# Side-chain replacements in a nanobody against a DUF6894 protein

The target is a DUF6894 domain-containing protein from Mesorhizobium.

Target sequence: MPKFRFEFIEGLLKPAIFADMADRDEAVRQAKLAAKEAMLDGIVGGADPTSWVAKVYDEAGYLVATLGFHDLIAGSENSEQSEEMEEPGVMRSG

Starting nanobody, numbered sequentially along the chain: QVQLQESGGGLVQAGGSLRLSCTTSGFTSDIKTESWFRQAPGEEREFVGAINIFFNYTDYADSVKGRFTISRDNAKNTFYLQMNSLKTEDTAVYYCAATERFFSPEPEKFDYWGQGTQVTVSS

In silico complex, binder last:
Amino acid sequence: MPKFRFEFIEGLLKPAIFADMADRDEAVRQAKLAAKEAMLDGIVGGADPTSWVAKVYDEAGYLVATLGFHDLIAGSENSEQSEEMEEPGVMRSG
Amino acid sequence: QVQLQESGGGLVQAGGSLRLSCTTSGFTSDIKTESWFRQAPGEEREFVGAINIFFNYTDYADSVKGRFTISRDNAKNTFYLQMNSLKTEDTAVYYCAATERFFSPEPEKFDYWGQGTQVTVSS
């Protein structure tokens, strides 16, 4: 199974996380779920997650996706065909 | 259907070591995190450490960092808490737990629990 590298940036630098996933689409799907959970927990704890990002890299080291707060809100229902096709790797500074 | 069972608790002198085991069954791919908690009499259940089996990393409470290590044996469906340099304040009932959440240190976020094993550290 391909290995993916995940970076969850919450205002402090954190060690990279690695996981094996079936493909790129599954890696992005799981990263979205994990980032949503982290942002919701942050909100409950009084943090402002609007600058937080998750980054996914493939086994060769290429950036597959950058998921920011707006990507998780905007992309849940209506962004399947537009966000993934038109703005690969777009950074939401953080 | 998901079940966890602790073993390996007992009496140990301060400075000693003890290894706890948590045998698991019925786990699905939705389980992301396996964790150890402890509870001393009259206190709330406290986080000890976790292994994220989805992302394959570990995390520990500050009070046990450098002394305790979590490890996993997938072939045996078992994860462990190696406790070294034990102190009397480590005396507690130790629980293993599991959750479908990616990031969850709080006990109320854990879905599945063992019954607990007593660890007593004497001076």

Nothing here is measured in a lab: the structures are computed, and each effect is judged by how a structure prediction model scores the interface.

1. Q: What does methionine in place of Phe55, in the nanobody's CDR2, do? A: It brings a large predicted loss. Phe55 lies against target Phe6, Phe8 and Ile17 on the strands and Ala34 on the helix, whereas the mutant cannot be placed reliably on the target. Methionine is also hydrophobic, so this patch probably prefers the broad, rigid shape of a ring. The starting design remains the incumbent.

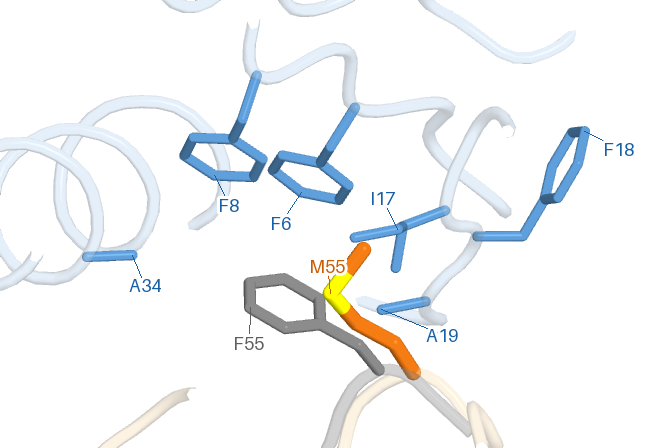
Methionine (orange) in place of binder Phe55 (gray), overlaid on the earlier pose, with target residues including Phe6, Phe8, Ile17 and Ala34 in blue. Here and below, any dashes link polar atoms that lie close in one sampled model; the discussion ignores those that don't recur across predictions.

2. Q: How does glutamine in place of Lys32, in CDR1, fare? A: The mutant is predicted to bind far worse. Lys32 only grazes target Gln30, yet without it no dependable complex emerges. Glutamine stays polar but drops the positive charge; so faint a contact does not explain the size of the effect.

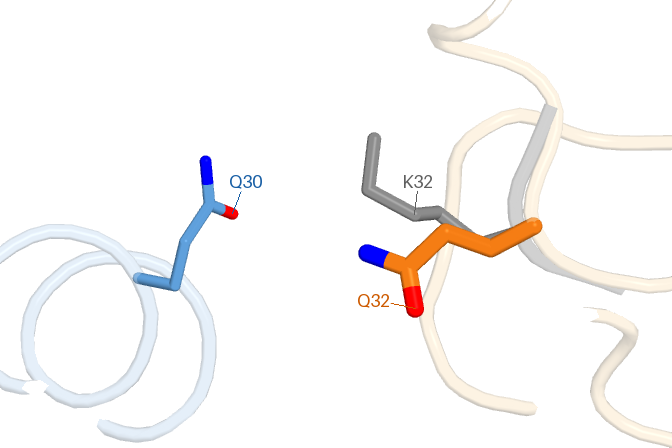
Glutamine in place of binder Lys32, overlaid on the earlier pose beside target Gln30.

3. Q: What follows from glutamate in place of Tyr57, in CDR2? A: The modelled interaction gets stronger, and this mutant becomes the incumbent. Both side chains rest on target Ile17, but the nanobody shifts. Its Phe55 gains target Met21 and Gln30, while its Phe103 leaves target Phe8, Ala34 and Ala38. A smaller, charged residue at 57 may let Phe55 settle more fully into its patch.

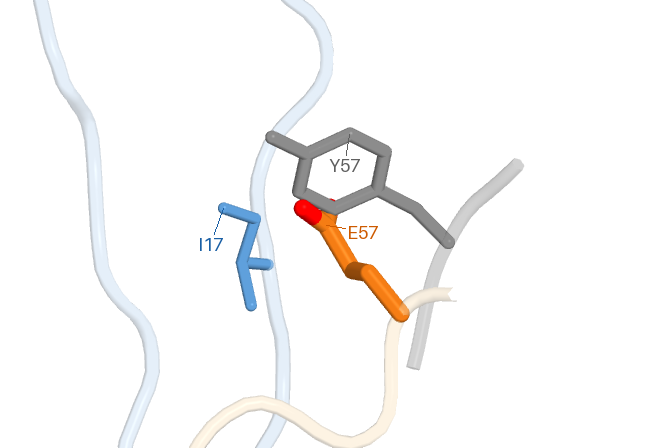
Glutamate in place of binder Tyr57, next to target Ile17.

4. Q: What about tyrosine in place of Arg101, in CDR3? A: This is computed to be highly unfavorable, and the binding geometry becomes uncertain. Arg101 lies along target Glu37 and forms salt bridges with it and Asp41, one helical turn away. Neutral tyrosine cannot supply that charge pairing, the likely cause of the loss.

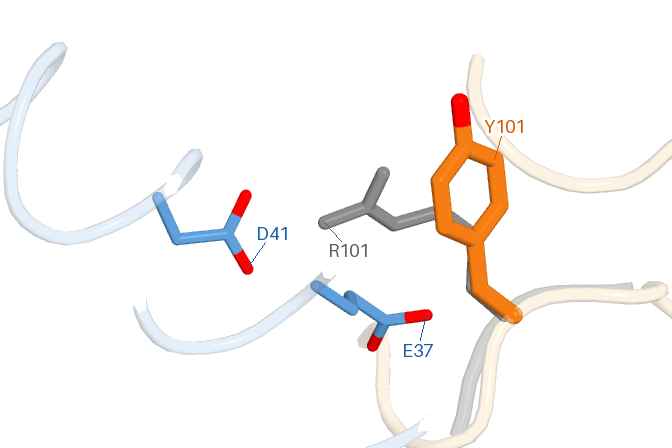
Tyrosine in place of binder Arg101, overlaid on the earlier pose with target Glu37 and Asp41.

5. Q: How does the nanobody do with leucine in place of Phe55 and lysine in place of Glu100, in CDR3? A: It is far inferior by the score, with no trustworthy placement. Phe55 touches target Phe6, Phe8, Ile17, Met21, Gln30 and Ala34, while Glu100 only brushes target Glu37. Losing the ring is the likelier cause, given mutant 1, although the pair does not separate the two effects.

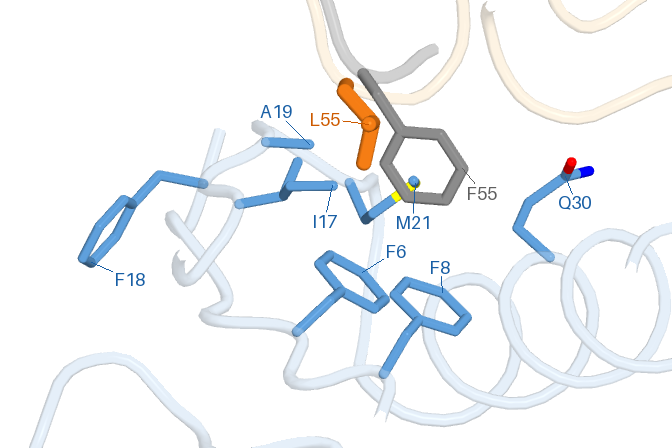
Leucine in place of binder Phe55, among target residues including Phe6, Phe8, Ile17 and Met21.

6. Q: What happens with isoleucine in place of Lys32 and valine in place of Phe54, in CDR2? A: The predicted loss is large. In the incumbent, Lys32 skims target Gln30 and Leu33, and Phe54 leans on Gln30; the mutant has no well-defined bound position. A charge and a ring disappear together, so this result alone cannot assign blame.

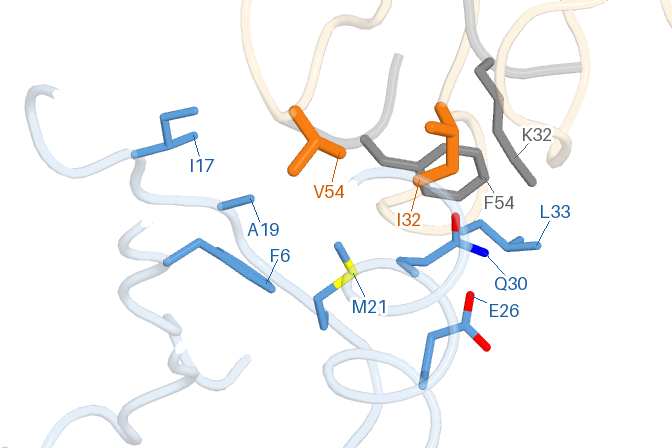
Isoleucine and valine in place of binder Lys32 and Phe54, near target residues including Met21, Gln30 and Leu33.

7. Q: And tyrosine in place of Phe54, with arginine in place of Glu57? A: The modelled interaction gets much weaker. The old side chains meet target Gln30 and Ile17 respectively, but the new ones cannot be located with confidence. Either the added hydroxyl at 54 or the longer, oppositely charged side chain at 57 could disturb how CDR2 sits.

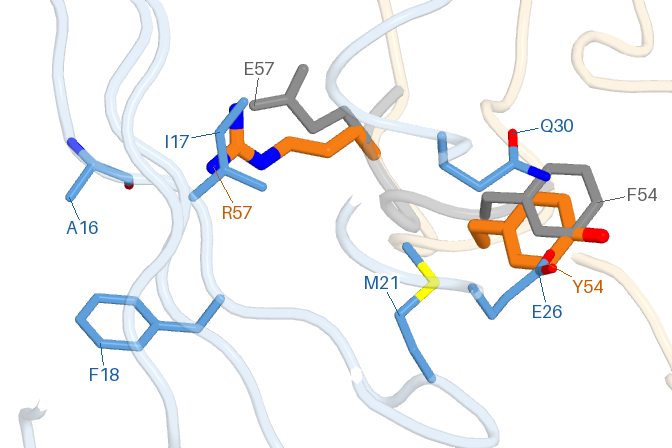
Tyrosine and arginine in place of binder Phe54 and Glu57, overlaid on the earlier pose near target Ile17, Met21 and Gln30.

8. Q: What comes of asparagine in place of Ser29, in CDR1, and leucine in place of Phe102, in CDR3? A: The pair is computed to be strongly unfavorable, leaving no convincing complex. Ser29 has no lasting target contact. Phe102 covers Leu33, Ala34 and Glu37 on the target helix and hydrogen-bonds to Glu37 through its backbone. Leucine may cover that surface too poorly, though asparagine could contribute.

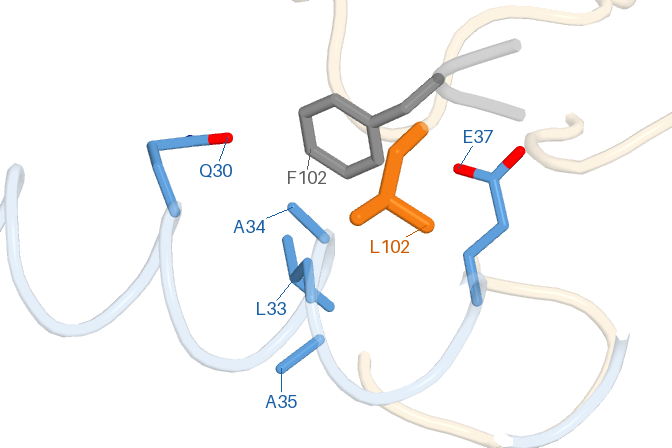
Leucine in place of binder Phe102, by target residues including Leu33, Ala34 and Glu37.

9. Q: What is the effect of valine in place of Phe54 with alanine in place of Ser104, in CDR3? A: This mutant is predicted to bind better, and both replacements are carried forward. Val54 keeps the contact with target Gln30 as the nanobody shifts, and neither residue at 104 touches the target consistently. The contacts do not show which change helps. Position 54 evidently can do without a ring here, which casts suspicion on the Lys32 replacement in mutant 6.

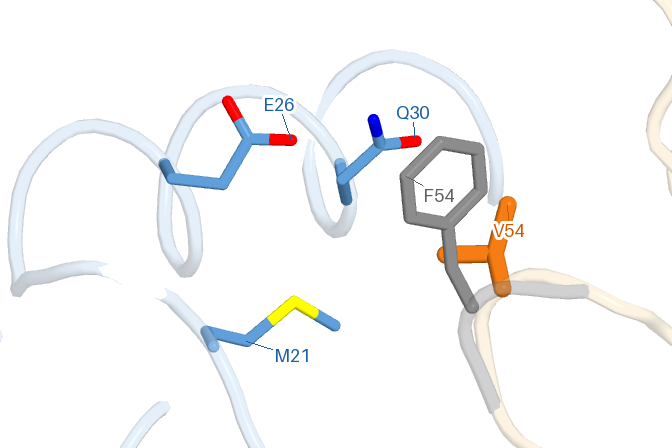
Valine in place of binder Phe54, with target Met21, Glu26 and Gln30.

10. Q: How do methionine in place of Phe55 and histidine in place of Phe102 compare with the incumbent? A: They give a large predicted loss and an unresolved binding mode. Phe55 spans the target's strands and helix, and Phe102 lies on the helix at Leu33, Ala34 and Glu37. Methionine at 55 is already costly alone, so the effect of the smaller, more polar histidine cannot be read separately.

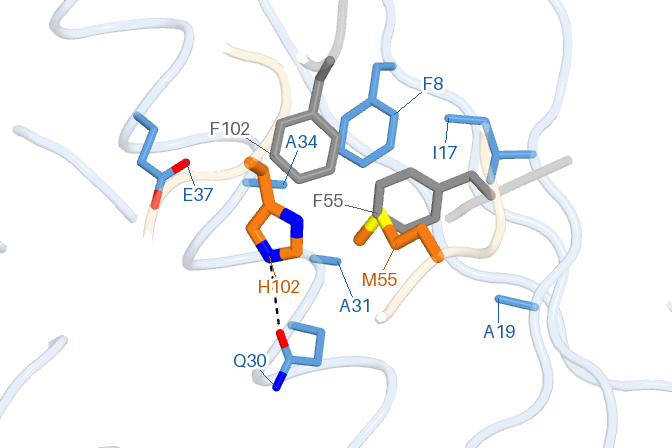
Methionine and histidine in place of binder Phe55 and Phe102, near target Phe8, Ile17, Ala34 and Glu37.

11. Q: What results from leucine in place of Val54 alongside methionine in place of Phe55? A: Predicted binding is far worse, and the nanobody finds no reliable seat. Val54 touches only target Gln30, whereas Phe55 reaches across the hydrophobic patch. Extra aliphatic bulk next door apparently cannot make up for the missing ring.

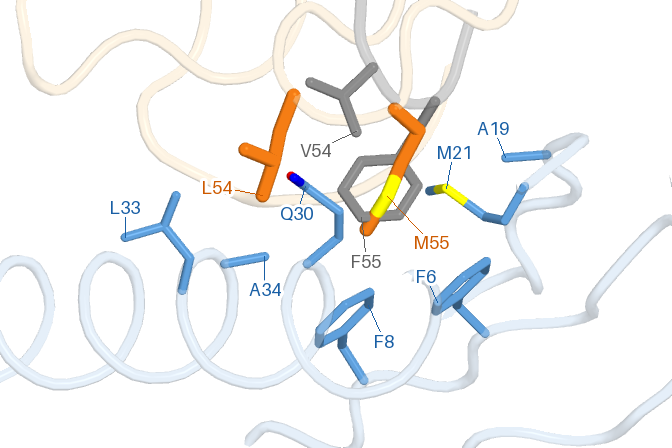
Leucine and methionine in place of binder Val54 and Phe55, among target residues including Phe6, Phe8, Met21 and Gln30.

12. Q: What does valine in place of Phe55 do on its own? A: The mutant is far inferior by the score, and its position on the target is uncertain. Short, branched valine probably cannot bridge from target Phe6 and Phe8 to Ala34 as the ring does. Together with the methionine and leucine mutants, this suggests that hydrophobicity alone is insufficient at 55.

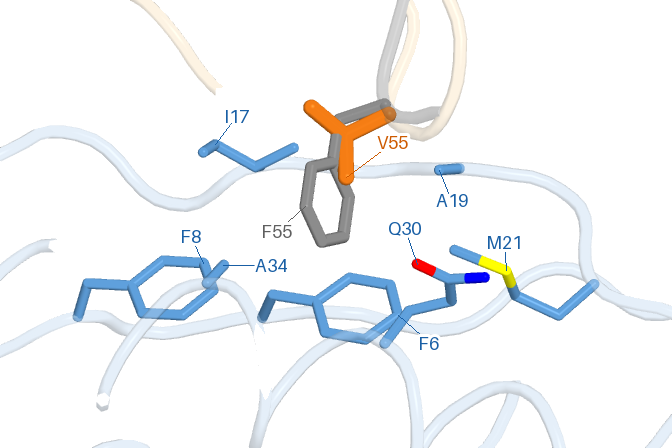
Valine in place of binder Phe55, overlaid on the earlier pose amid target Phe6, Phe8, Ile17, Met21 and Ala34.

13. Q: What if CDR3 carries tyrosine in place of Phe103 and threonine in place of Pro105? A: There is a predicted gain, making this the incumbent. Tyr103 retains the backbone hydrogen bond to target Glu37, and position 105 has no persistent contact before or after. The added hydroxyls or release from proline's backbone constraint might suit the loop, but the contacts neither explain the gain nor single out one replacement.

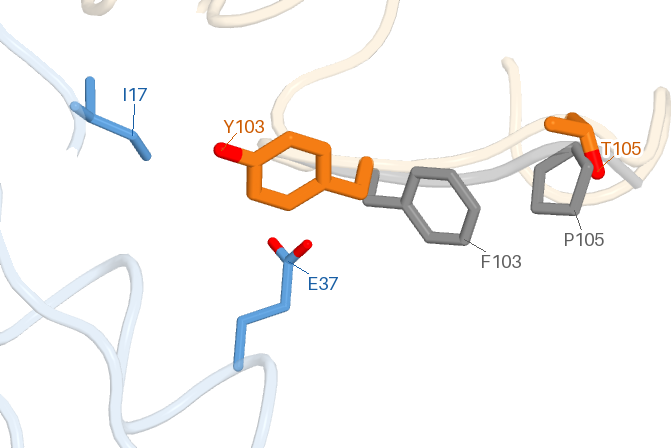
Tyrosine and threonine in place of binder Phe103 and Pro105, with target Ile17 and Glu37.

14. Q: How does threonine in place of Asn52, in CDR2, turn out? A: The modelled interaction gets far weaker. Neither side chain holds a contact with the target, and binder Val54 even gains one with target Met21, so contacts do not account for the loss. Asparagine often supports turns through local hydrogen bonds, and it may help shape the loop that presents Phe55.

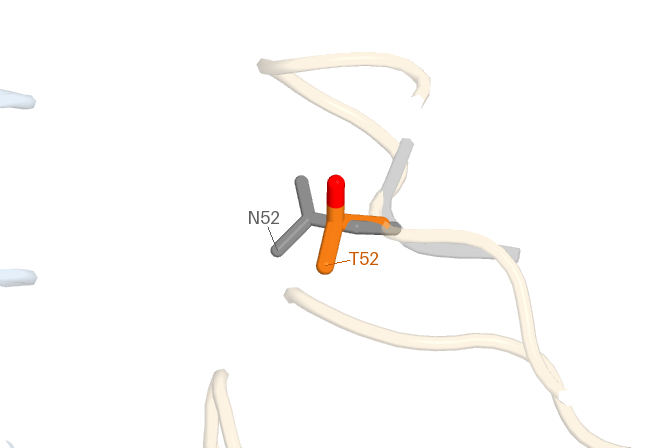
Threonine in place of binder Asn52, with no target residue near enough to be drawn.

15. Q: What happens with arginine in place of Phe102? A: It is computed to be very unfavorable. The incumbent's ring lies over target Leu33, Ala34 and Glu37, while the mutant yields no credible arrangement. Although arginine could in principle pair with Glu37, this spot seems to need nonpolar cover for Leu33 and Ala34 more than another charge.

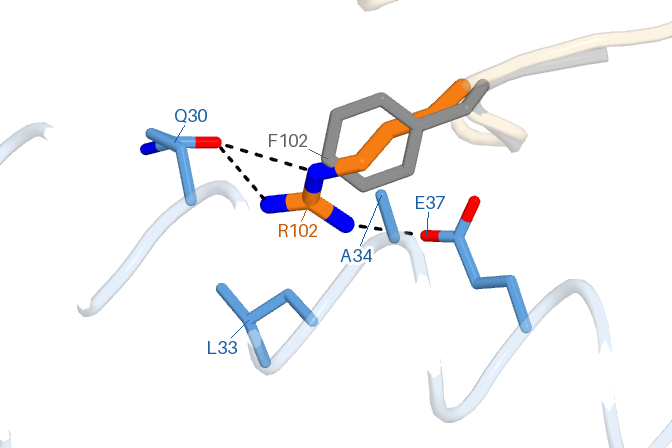
Arginine in place of binder Phe102, beside target Gln30, Leu33, Ala34 and Glu37.

16. Q: How about proline in place of Phe102 with phenylalanine in place of Tyr103? A: A large predicted loss follows, with no settled complex. Both incumbent residues hydrogen-bond to target Glu37 through their backbones. Proline removes an aromatic ring and a backbone NH and restricts the loop. It is the likelier culprit, since earlier incumbents accommodate Phe103.

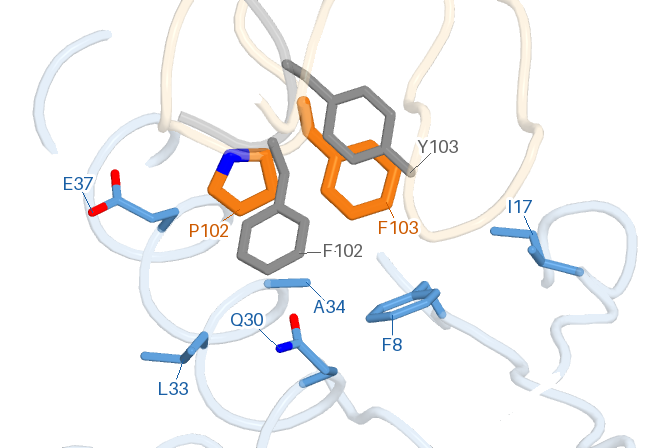
Proline and phenylalanine in place of binder Phe102 and Tyr103, near target residues including Phe8, Leu33, Ala34 and Glu37.

17. Q: What do isoleucine in place of Val54 and tyrosine in place of Glu57 do together? A: The mutant is predicted to bind worse. Position 54 still meets target Gln30 and position 57 still meets target Ile17, so the partners offer no explanation. Both side chains grow, and the result agrees with the preference for glutamate in mutant 3, though isoleucine may share responsibility.

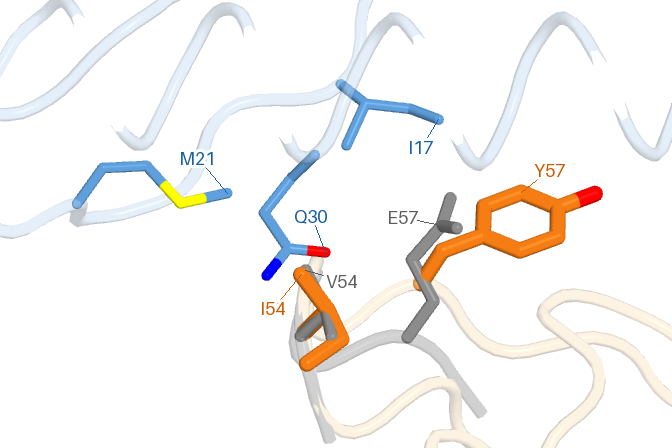
Isoleucine and tyrosine in place of binder Val54 and Glu57, with target Ile17, Met21 and Gln30.

18. Q: What is the outcome of tyrosine in place of Glu57 with lysine in place of Glu100? A: It is inferior to the incumbent by the score. Tyr57 stays against target Ile17, and Lys100, like the glutamate before it, makes only glancing contact with target Glu37. The charge reversal thus yields no modelled salt bridge. Tyrosine at 57 plausibly contributes to the loss, but lysine's own effect is not isolated.

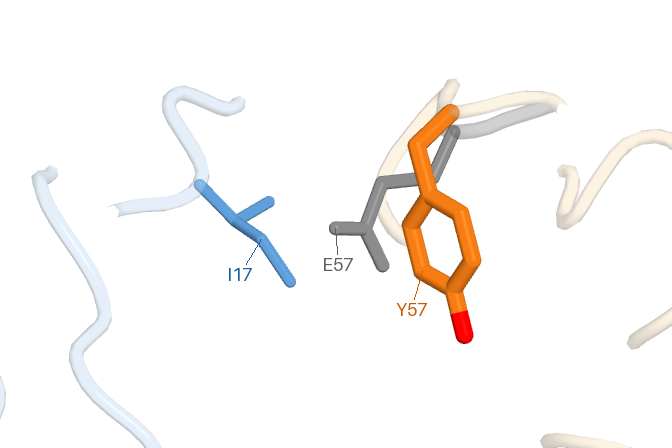
Tyrosine in place of binder Glu57 beside target Ile17, with the old binder overlaid on the new pose.

The best design overall is mutant 13, which is predicted to bind far better than the start and has a confidently modelled interface. It carries valine in place of Phe54, glutamate in place of Tyr57, tyrosine in place of Phe103, alanine in place of Ser104 and threonine in place of Pro105.

Final sequence: QVQLQESGGGLVQAGGSLRLSCTTSGFTSDIKTESWFRQAPGEEREFVGAINIVFNETDYADSVKGRFTISRDNAKNTFYLQMNSLKTEDTAVYYCAATERFYATEPEKFDYWGQGTQVTVSS

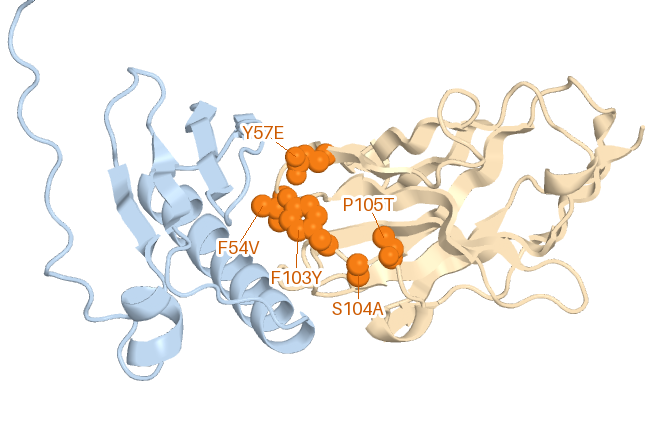
The whole final complex, with the target pale blue, the binder pale orange and side chains that differ from the start as orange spheres.

For this target, the predictions favor two aromatic anchors and a positive charge. Binder Phe55 occupies the hydrophobic patch of target Phe6, Phe8, Ile17, Met21 and Ala34. Binder Phe102 covers the target helix at Leu33, Ala34 and Glu37. Binder Arg101 lies against target Glu37 and forms a salt bridge with Asp41, while the backbone at binder positions 102 and 103 hydrogen-bonds to Glu37.

Around that core, they favor glutamate over tyrosine at binder position 57, beside target Ile17. Valine suffices at 54, against target Gln30, although its benefit appears only together with binder Ala104. Likewise, binder Tyr103 and Thr105 are supported only as a pair.

The predictions argue against aliphatic side chains at 55, giving up phenylalanine at 102, and trading the charge at 101 for tyrosine. They also favor keeping binder Asn52, which has no steady contact, and Lys32, even though it ends up near the like charge of target Arg29. A residue with little direct contact is not necessarily free to change.